User: The target is a DUF1364 domain-containing protein from Pseudomonadota: MTDLRKLARGQPCQLRLPGICNHDNETTVLAHVKAGWCGSSKPPDICGIWMCSNCHDVFDGRRYSEYSRTELDAEALRALTQQLVWYVRHGVVRW

The starting binder is a nanobody: QVQLVESGGGLVQPGGSLRLSCAASRSVSDLAEYGWYRQAPGKERESVASHSRDRPTYYADSVKGRFTISRDNAKNTVYLQMNSLKPEDTAVYYCTTYDDVEPELSWGQGTQVTVSS

Predicted complex (target, then binder):
């Protein structure tokens, strides 16, 4: 059973916000995408994206940027689909 | 992996222009993202310009209105047109690409741009 949070360690940022992303793989975490999620706990790890610290802070609203919420959600949609395809290609998720 | 070779750097006077080229080993029309970074001595690497299908073309504030990123699909090449060059534009410029298969940016070896009188 693959631990997706541990797998994220050292991986490149998938969000890659222009002007924000630090491209520092050492800061990468599995950042959960909460759009449309209303459960009492975090979304499942499969609903996560590898994000560097800068992108993660901006995406979660801890750091100001000129990106709107709509733009950030569109980037998350792109990144999530790329993340899921990567998991399938590398045998992390069978489909 | 995509192999990237930059060219077109050199020494130019302030106010001058240069056009950087980046030849890619894979079709640039199939790349999800392409762009240019630069690194000046003693400074961290910074994004200069980038383009992807799903967002407006990005330019750093310091280069807006002076630099233009473009591509030529027939020549499999990405360009950075640099006009009204300033001494603070002096740096090594790197071409970058991202495709959906690889999770990390591909980087060229870089080309030196020096702006001085």
């Amino acid at each position: 059973m693959t631990d997706l949070r541990k797998l994220a360690r050292g991986q490149p940022c998938q969000l890659r916000l222009p002007g924000i992303c630090n491209h520092d793989n050492e800061t990468t975490v599995l950042a959960h995408v909460k759009a449309g999620w209303c459960g009492s706990s975090k979304p499942p790890d499969i609903c996560g994206i590898w994000m560097c610290s800068n992108c993660h802070d901006v995406f979660d609203g801890r750091r100001y940027s000129e990106y709107s919420r709509t733009e950030l959600d569109a980037e998350a949609l792109r990144a999530l689909t790329q993340q899921l395809v990567w998991y399938v290609r590398h045998g992390v998720v069978r489909w | 992996q995509v192999q990237l070779v930059e060219s077109g750097g050199g020494l130019v006077q302030p106010g001058g222009s240069l056009r950087l080229s980046c030849a890619a080993s894979r079709s640039v029309s199939d790349l999800a993202e392409y762009g240019w970074y630069r690194q000046a001595p003693g400074k961290e690497r910074e994004s200069v310009a980038s383009h992807s299908r799903d967002r407006p073309t990005y330019y750093a504030d310091s280069v807006k209105g002076r630099f233009t990123i473009s591509r030529d699909n027939a020549k499999n090449t990405v360009y950075l047109q640099m006009n009204s060059l300033k001494p603070e534009d002096t740096a090594v410029y790197y071409c970058t690409t991202y495709d959906d298969v690889e999770p990390e940016l591909s980087w060229g070896q870089g080309t030196q741009v020096t702006v001085s009188s």

Where do they meet?

Advisor: The site spans the target's loop residues from Q11 to H23, strand residue W50 and helical residues from E75 to R89. Numbering is sequential along each chain, not by an antibody scheme. All structures and outcomes here are computed predictions, untested by experiment.

User: Binder P103 in CDR3 rests against target W86. What does P103L do?

Advisor: The modelled interface improves greatly, and this variant becomes the parent sequence. Leucine keeps target W86 and also reaches Q14, W50, Q82 and Q83, probably filling a partly hydrophobic hollow that proline cannot.

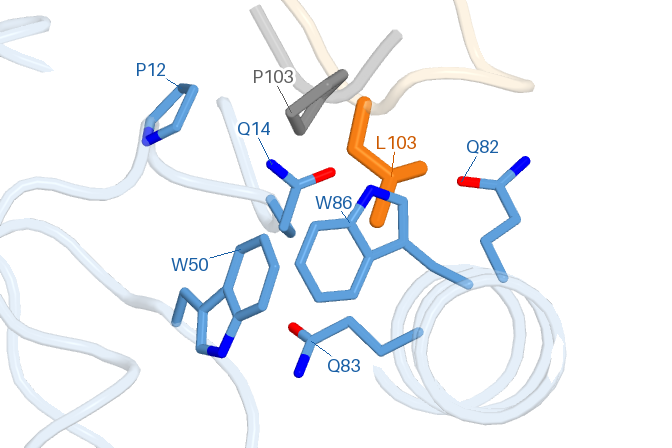
P103L (old side chain gray, new orange) among target Q14, W50, Q82, Q83 and W86 (blue). Throughout, dashed lines are the polar contacts of just the one model drawn; the text goes by what most predictions agree on, which may be fewer bonds.

User: What about D54Y/E104R? Binder D54 has no stable contact, and E104 grazes target P12.

Advisor: It is predicted to bind better, so both mutations are kept. Y54 lies against target R78 and hydrogen-bonds to Q82, while R104 hydrogen-bonds to target Q11 and rests on P12. Either could explain the gain.

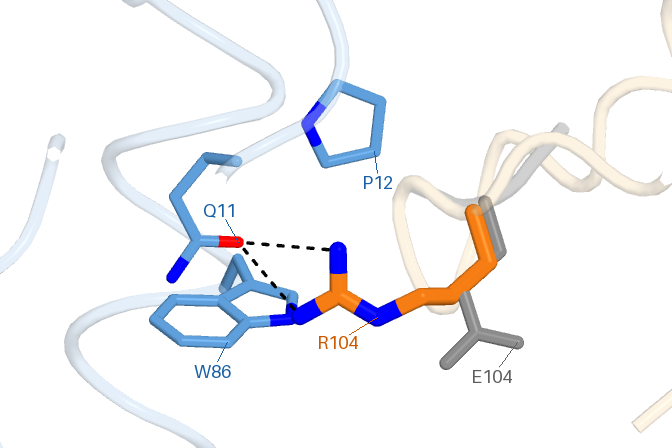
E104R beside target Q11, P12 and W86.

User: And Y58F/V101E/L105G? Y58 covers target P18 and G19, V101 brushes target W86 and R89, and L105 leans on target H23.

Advisor: This is superior by the score and becomes the parent sequence. F58 keeps the same partners, E101 makes a backbone hydrogen bond to target R89, and G105 gives up target H23. Binder L103 gains a backbone hydrogen bond to target Q14. No single mutation can be credited.

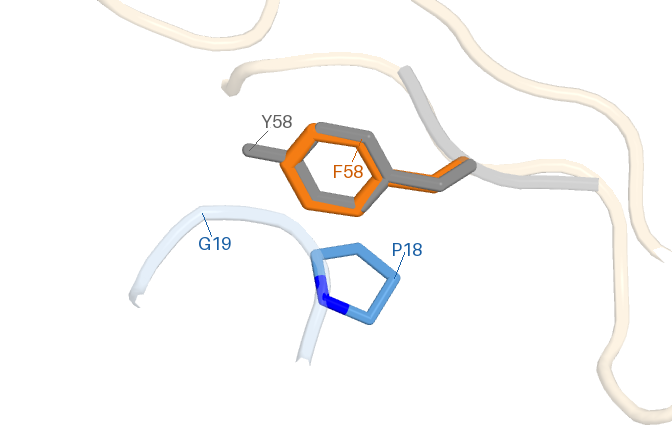
Y58F beside target P18 and G19.

User: Y54S/F58W/L103G changes the residues on target R78 and Q82, on P18 and G19, and in the hollow. What happens?

Advisor: The modelled interface deteriorates sharply, so the parent sequence stays. W58 retains both partners, but S54 only skims target R78, and G103 only skims target P12 and W86. Lost packing at these two positions is the likely cause.

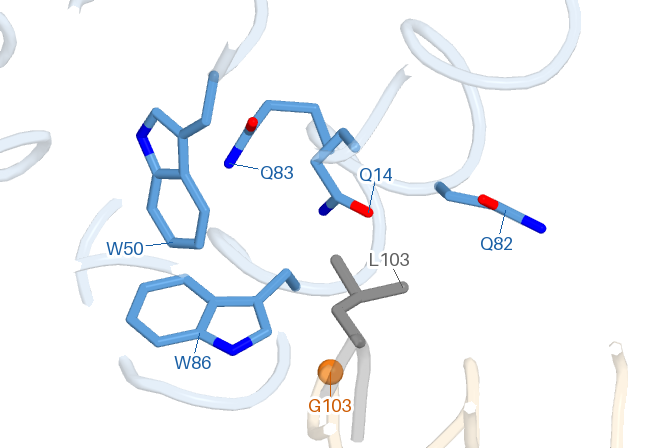
L103G with target Q14, W50, Q82, Q83 and W86.

User: How does S50G/Y54D/Y98I fare? Binder S50 grazes target P18, Y54 holds target R78 and Q82, and Y98 hydrogen-bonds to target Q14 and R16.

Advisor: It is far inferior by the score. G50 and D54 make no lasting contact, and I98 touches target R16 without either hydrogen bond. Binder R104 also loses its partners. Removing both tyrosines plausibly costs the most.

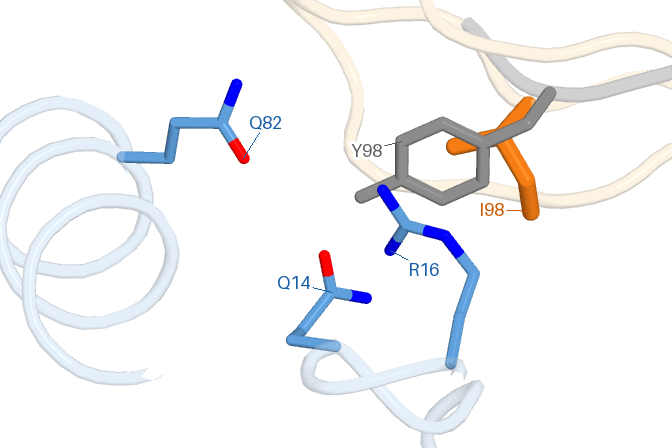
Y98I near target Q14, R16 and Q82.

User: Consider E33P/Y54N/R55M. Besides Y54 on target R78 and Q82, it replaces E33 and R55, salt-bridged to target R16 and E75 respectively.

Advisor: It is predicted to bind much worse. Both salt bridges vanish, and P33 and N54 hardly reach the target. M55 settles against target Y67 and E75. Removing a positive charge near target R16 and R78 apparently cannot offset the losses.

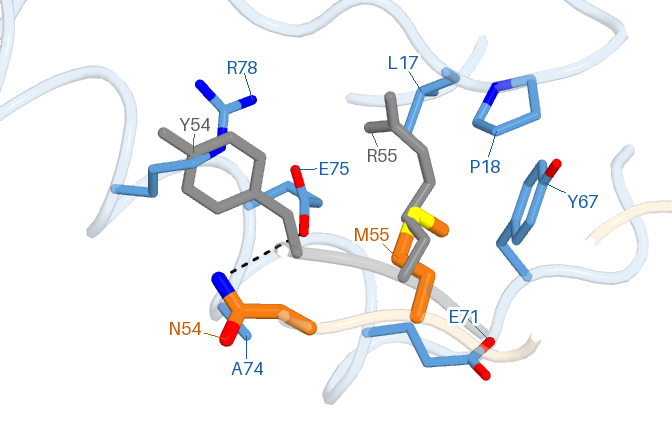
R55M and Y54N near target Y67, E75 and R78, with the old binder overlaid on the new pose.

User: Binder V28 in CDR1 has no persistent contact. Does V28I matter?

Advisor: The score is essentially unchanged, and the mutation is not kept. Isoleucine also stays clear of the target, which probably explains it.

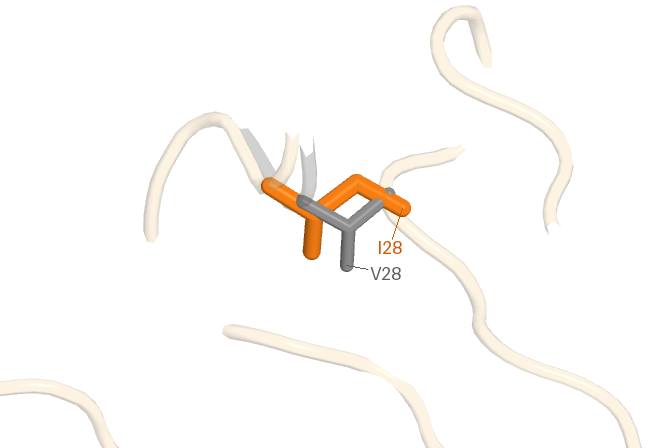
V28I, with no target residue close enough to draw.

User: What of F58M/L103D, replacing the ring on target P18 and G19 and the leucine in the hollow?

Advisor: It is far inferior by the score. The binder cannot be placed reliably, so its contacts are unknown. Burying a charge beside two tryptophans would plausibly be costly, though F58M may contribute.

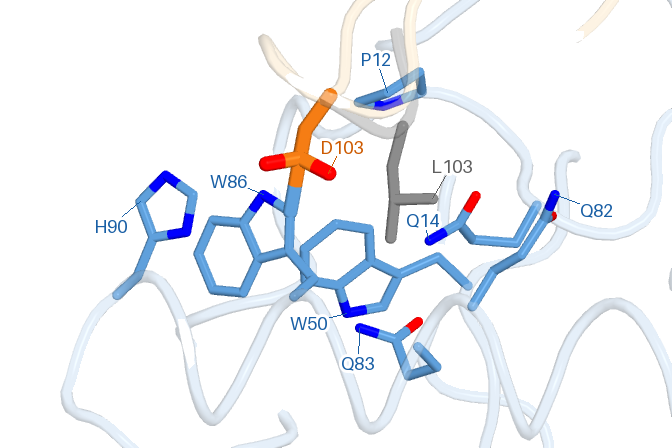
L103D with target Q14, W50, Q82, Q83 and W86.

User: D100 brushes target Q82, and R104 engages target Q11 and P12. What follows from D100N/R104I?

Advisor: The modelled interface deteriorates markedly. N100 sits more firmly against target Q82, but I104 finds no partner, and binder L103 loses its backbone bond to target Q14. Losing arginine may loosen this stretch of CDR3, although the two effects are not separated.

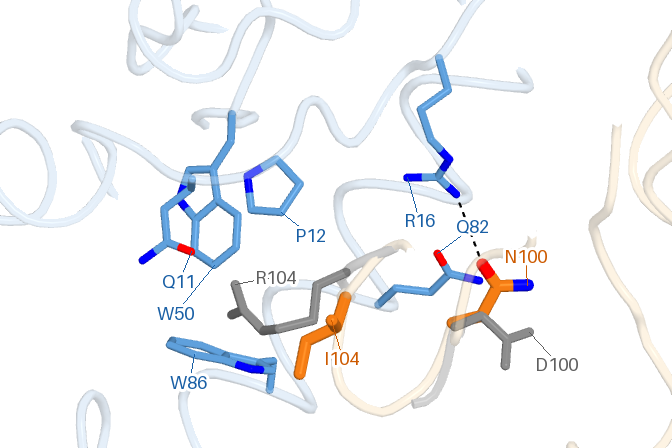
R104I and D100N with target Q11, P12 and Q82.

User: And S50R/Y54V/L103Y? S50 skims target P18, Y54 meets target R78 and Q82, and L103 fills the hollow.

Advisor: It is predicted to bind far worse. Binder R50 just reaches target H23, and V54 loses contact. Y103 touches target Q14, Q82 and W86 and bonds to the Q82 backbone, but misses W50 and Q83. Tyrosine may fit the hollow poorly, though the other mutations could share the blame.

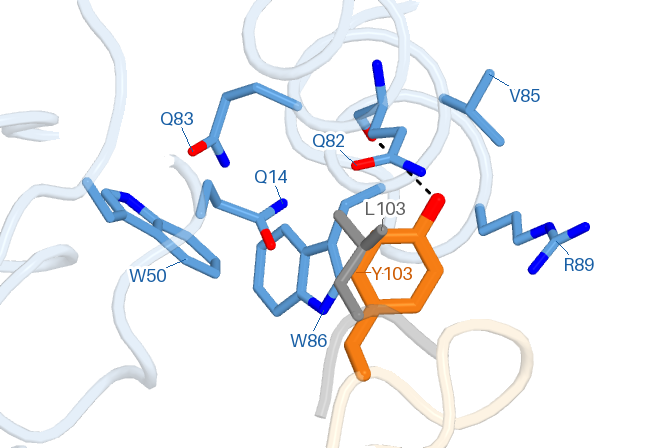
L103Y among target Q14, W50, Q82, Q83 and W86.

User: Y54D/E101V/R104E restores three starting residues. The current ones contact target R78 and Q82, R89, and Q11 and P12. How does it compare?

Advisor: By the score, it is far inferior. D54 loses contact and E104 merely grazes target P12, while V101 keeps the backbone bond to target R89. That points toward positions 54 and 104.

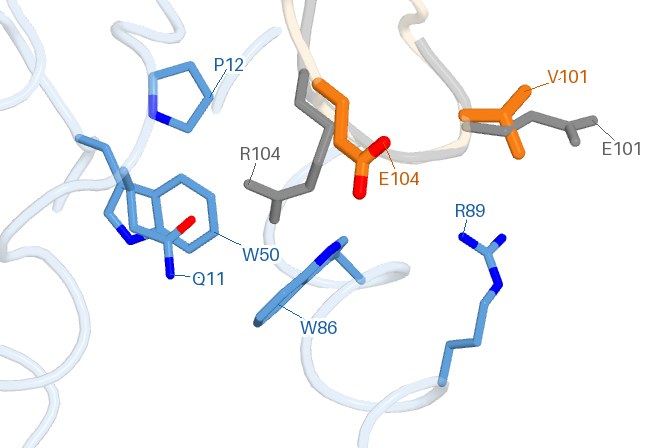
R104E and E101V with target Q11, P12, W86 and R89.

User: What about E33D/S50A/F58Y? E33 pairs with target R16, S50 brushes target P18, and F58 covers target P18 and G19.

Advisor: The modelled interface deteriorates. D33 preserves the salt bridge, but A50 makes no contact, Y58 loses target G19, and binder R104 slips off target P12. These small losses may add up.

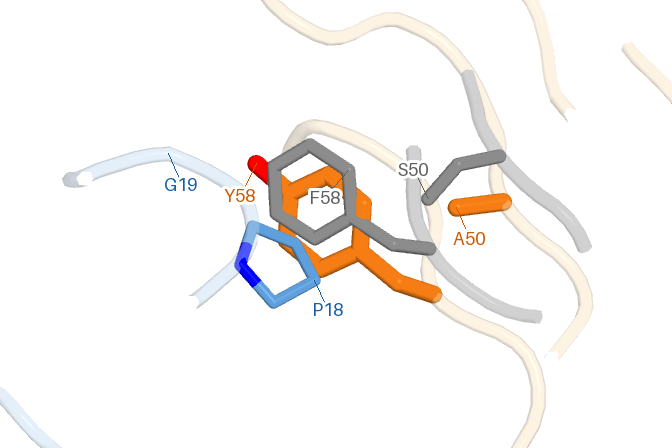
F58Y and S50A beside target P18 and G19.

User: F58V/Y98Q replaces the rings at target P18 and G19 and at target Q14 and R16. What is the result?

Advisor: It is predicted to bind worse. V58 reaches only target P18, and Q98 lies against target R16 without tyrosine's hydrogen bonds. Both side chains may be too short to substitute fully.

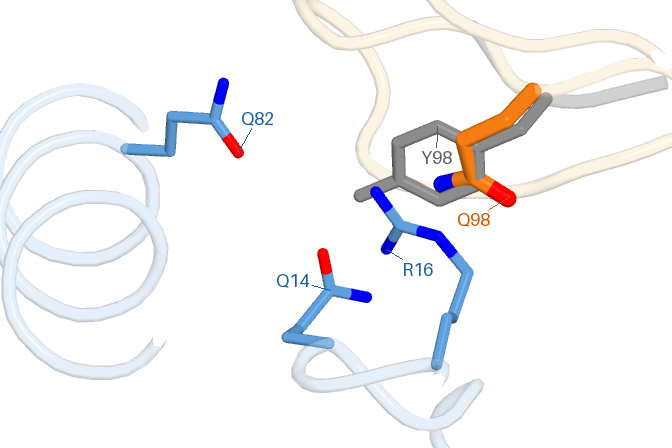
Y98Q near target Q14, R16 and Q82.

User: And F58Y/E101V/R104E, at the contacts with target P18 and G19, R89, and Q11 and P12?

Advisor: This variant is inferior by the score. Y58 holds only target P18, while V101 and E104 make glancing contacts. Hydrogen bonds to target R89 and Q11 disappear, as does binder L103's to target Q14, which probably contributes.

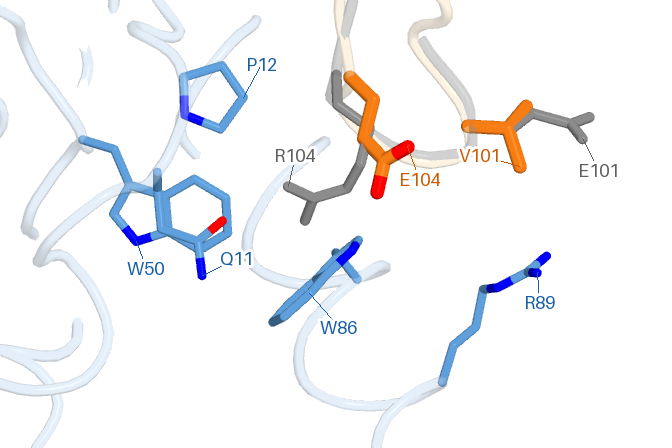
R104E and E101V near target Q11, P12, W86 and R89.

User: What does R104E do alone, given that arginine bonds to target Q11 and rests on P12?

Advisor: The modelled interface deteriorates. Glutamate loses target Q11 and scarcely meets P12, and binder L103 again loses its backbone bond. This isolates a benefit of arginine, which seems both to reach target Q11 and to steady the neighbouring leucine.

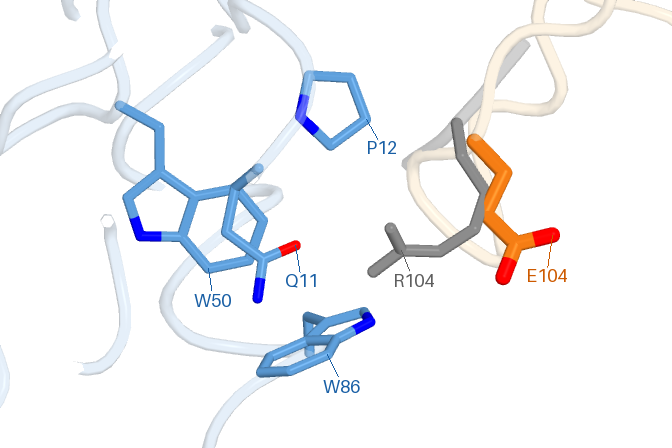
R104E beside target Q11, P12, W50 and W86.

User: Binder L31 in CDR1 has no lasting contact. How does L31F fare?

Advisor: It is predicted to bind about as well, and the parent sequence stays. Phenylalanine finds no partner either, so the position appears to lie outside the interface.

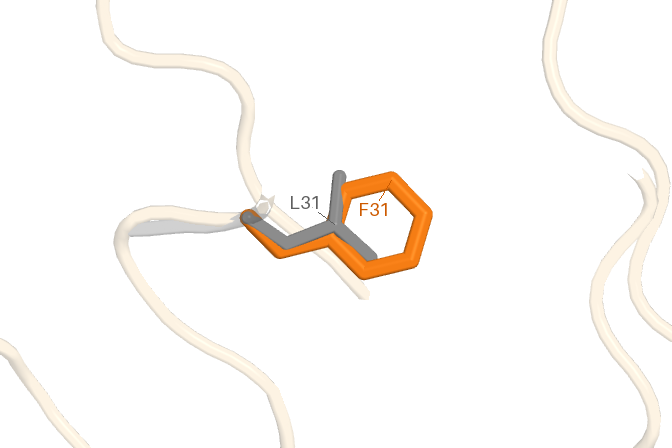
L31F, with no target residue near enough to show.

User: Which design is best overall?

Advisor: The parent sequence carrying D54Y/Y58F/V101E/P103L/E104R/L105G, which is predicted to bind far better than the start: QVQLVESGGGLVQPGGSLRLSCAASRSVSDLAEYGWYRQAPGKERESVASHSRYRPTFYADSVKGRFTISRDNAKNTVYLQMNSLKPEDTAVYYCTTYDDEELRGSWGQGTQVTVSS

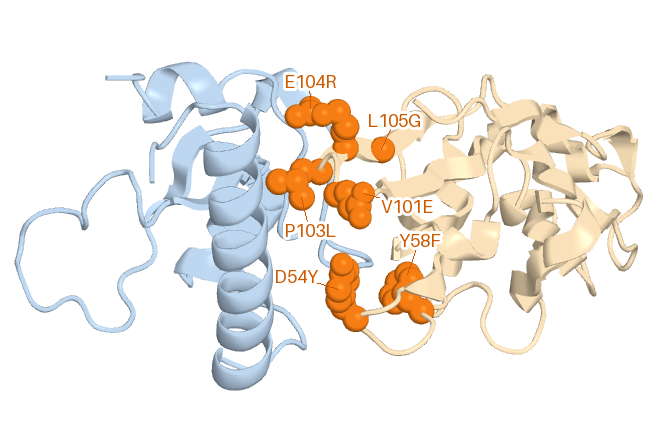
The final complex, with the target pale blue, the binder pale orange and side chains that differ from the start as orange spheres.

User: What does this target want from a binder?

Advisor: The predictions most clearly favor leucine at binder position 103, a medium-sized hydrophobic side chain against target W50 and W86, and arginine at 104, reaching target Q11 and P12. Single mutations support both.

Combined mutations suggest tyrosines that both pack and hydrogen-bond, at binder position 54 for target R78 and Q82, and at 98 for target Q14 and R16. They also lean toward phenylalanine at 58, over target P18 and G19. In the best model, binder E33, R55 and E102 form salt bridges with target R16, E75 and R89 respectively, and the binder's framework Y37 and W107 meet target H23, though none of these is tested alone.

The predictions disfavor glutamate at 104, along with variants that put glycine, aspartate or tyrosine at 103, or that remove the rings at 54, 58 or 98. The larger side chains tried at 28 and 31, away from the target, bring no predicted gain.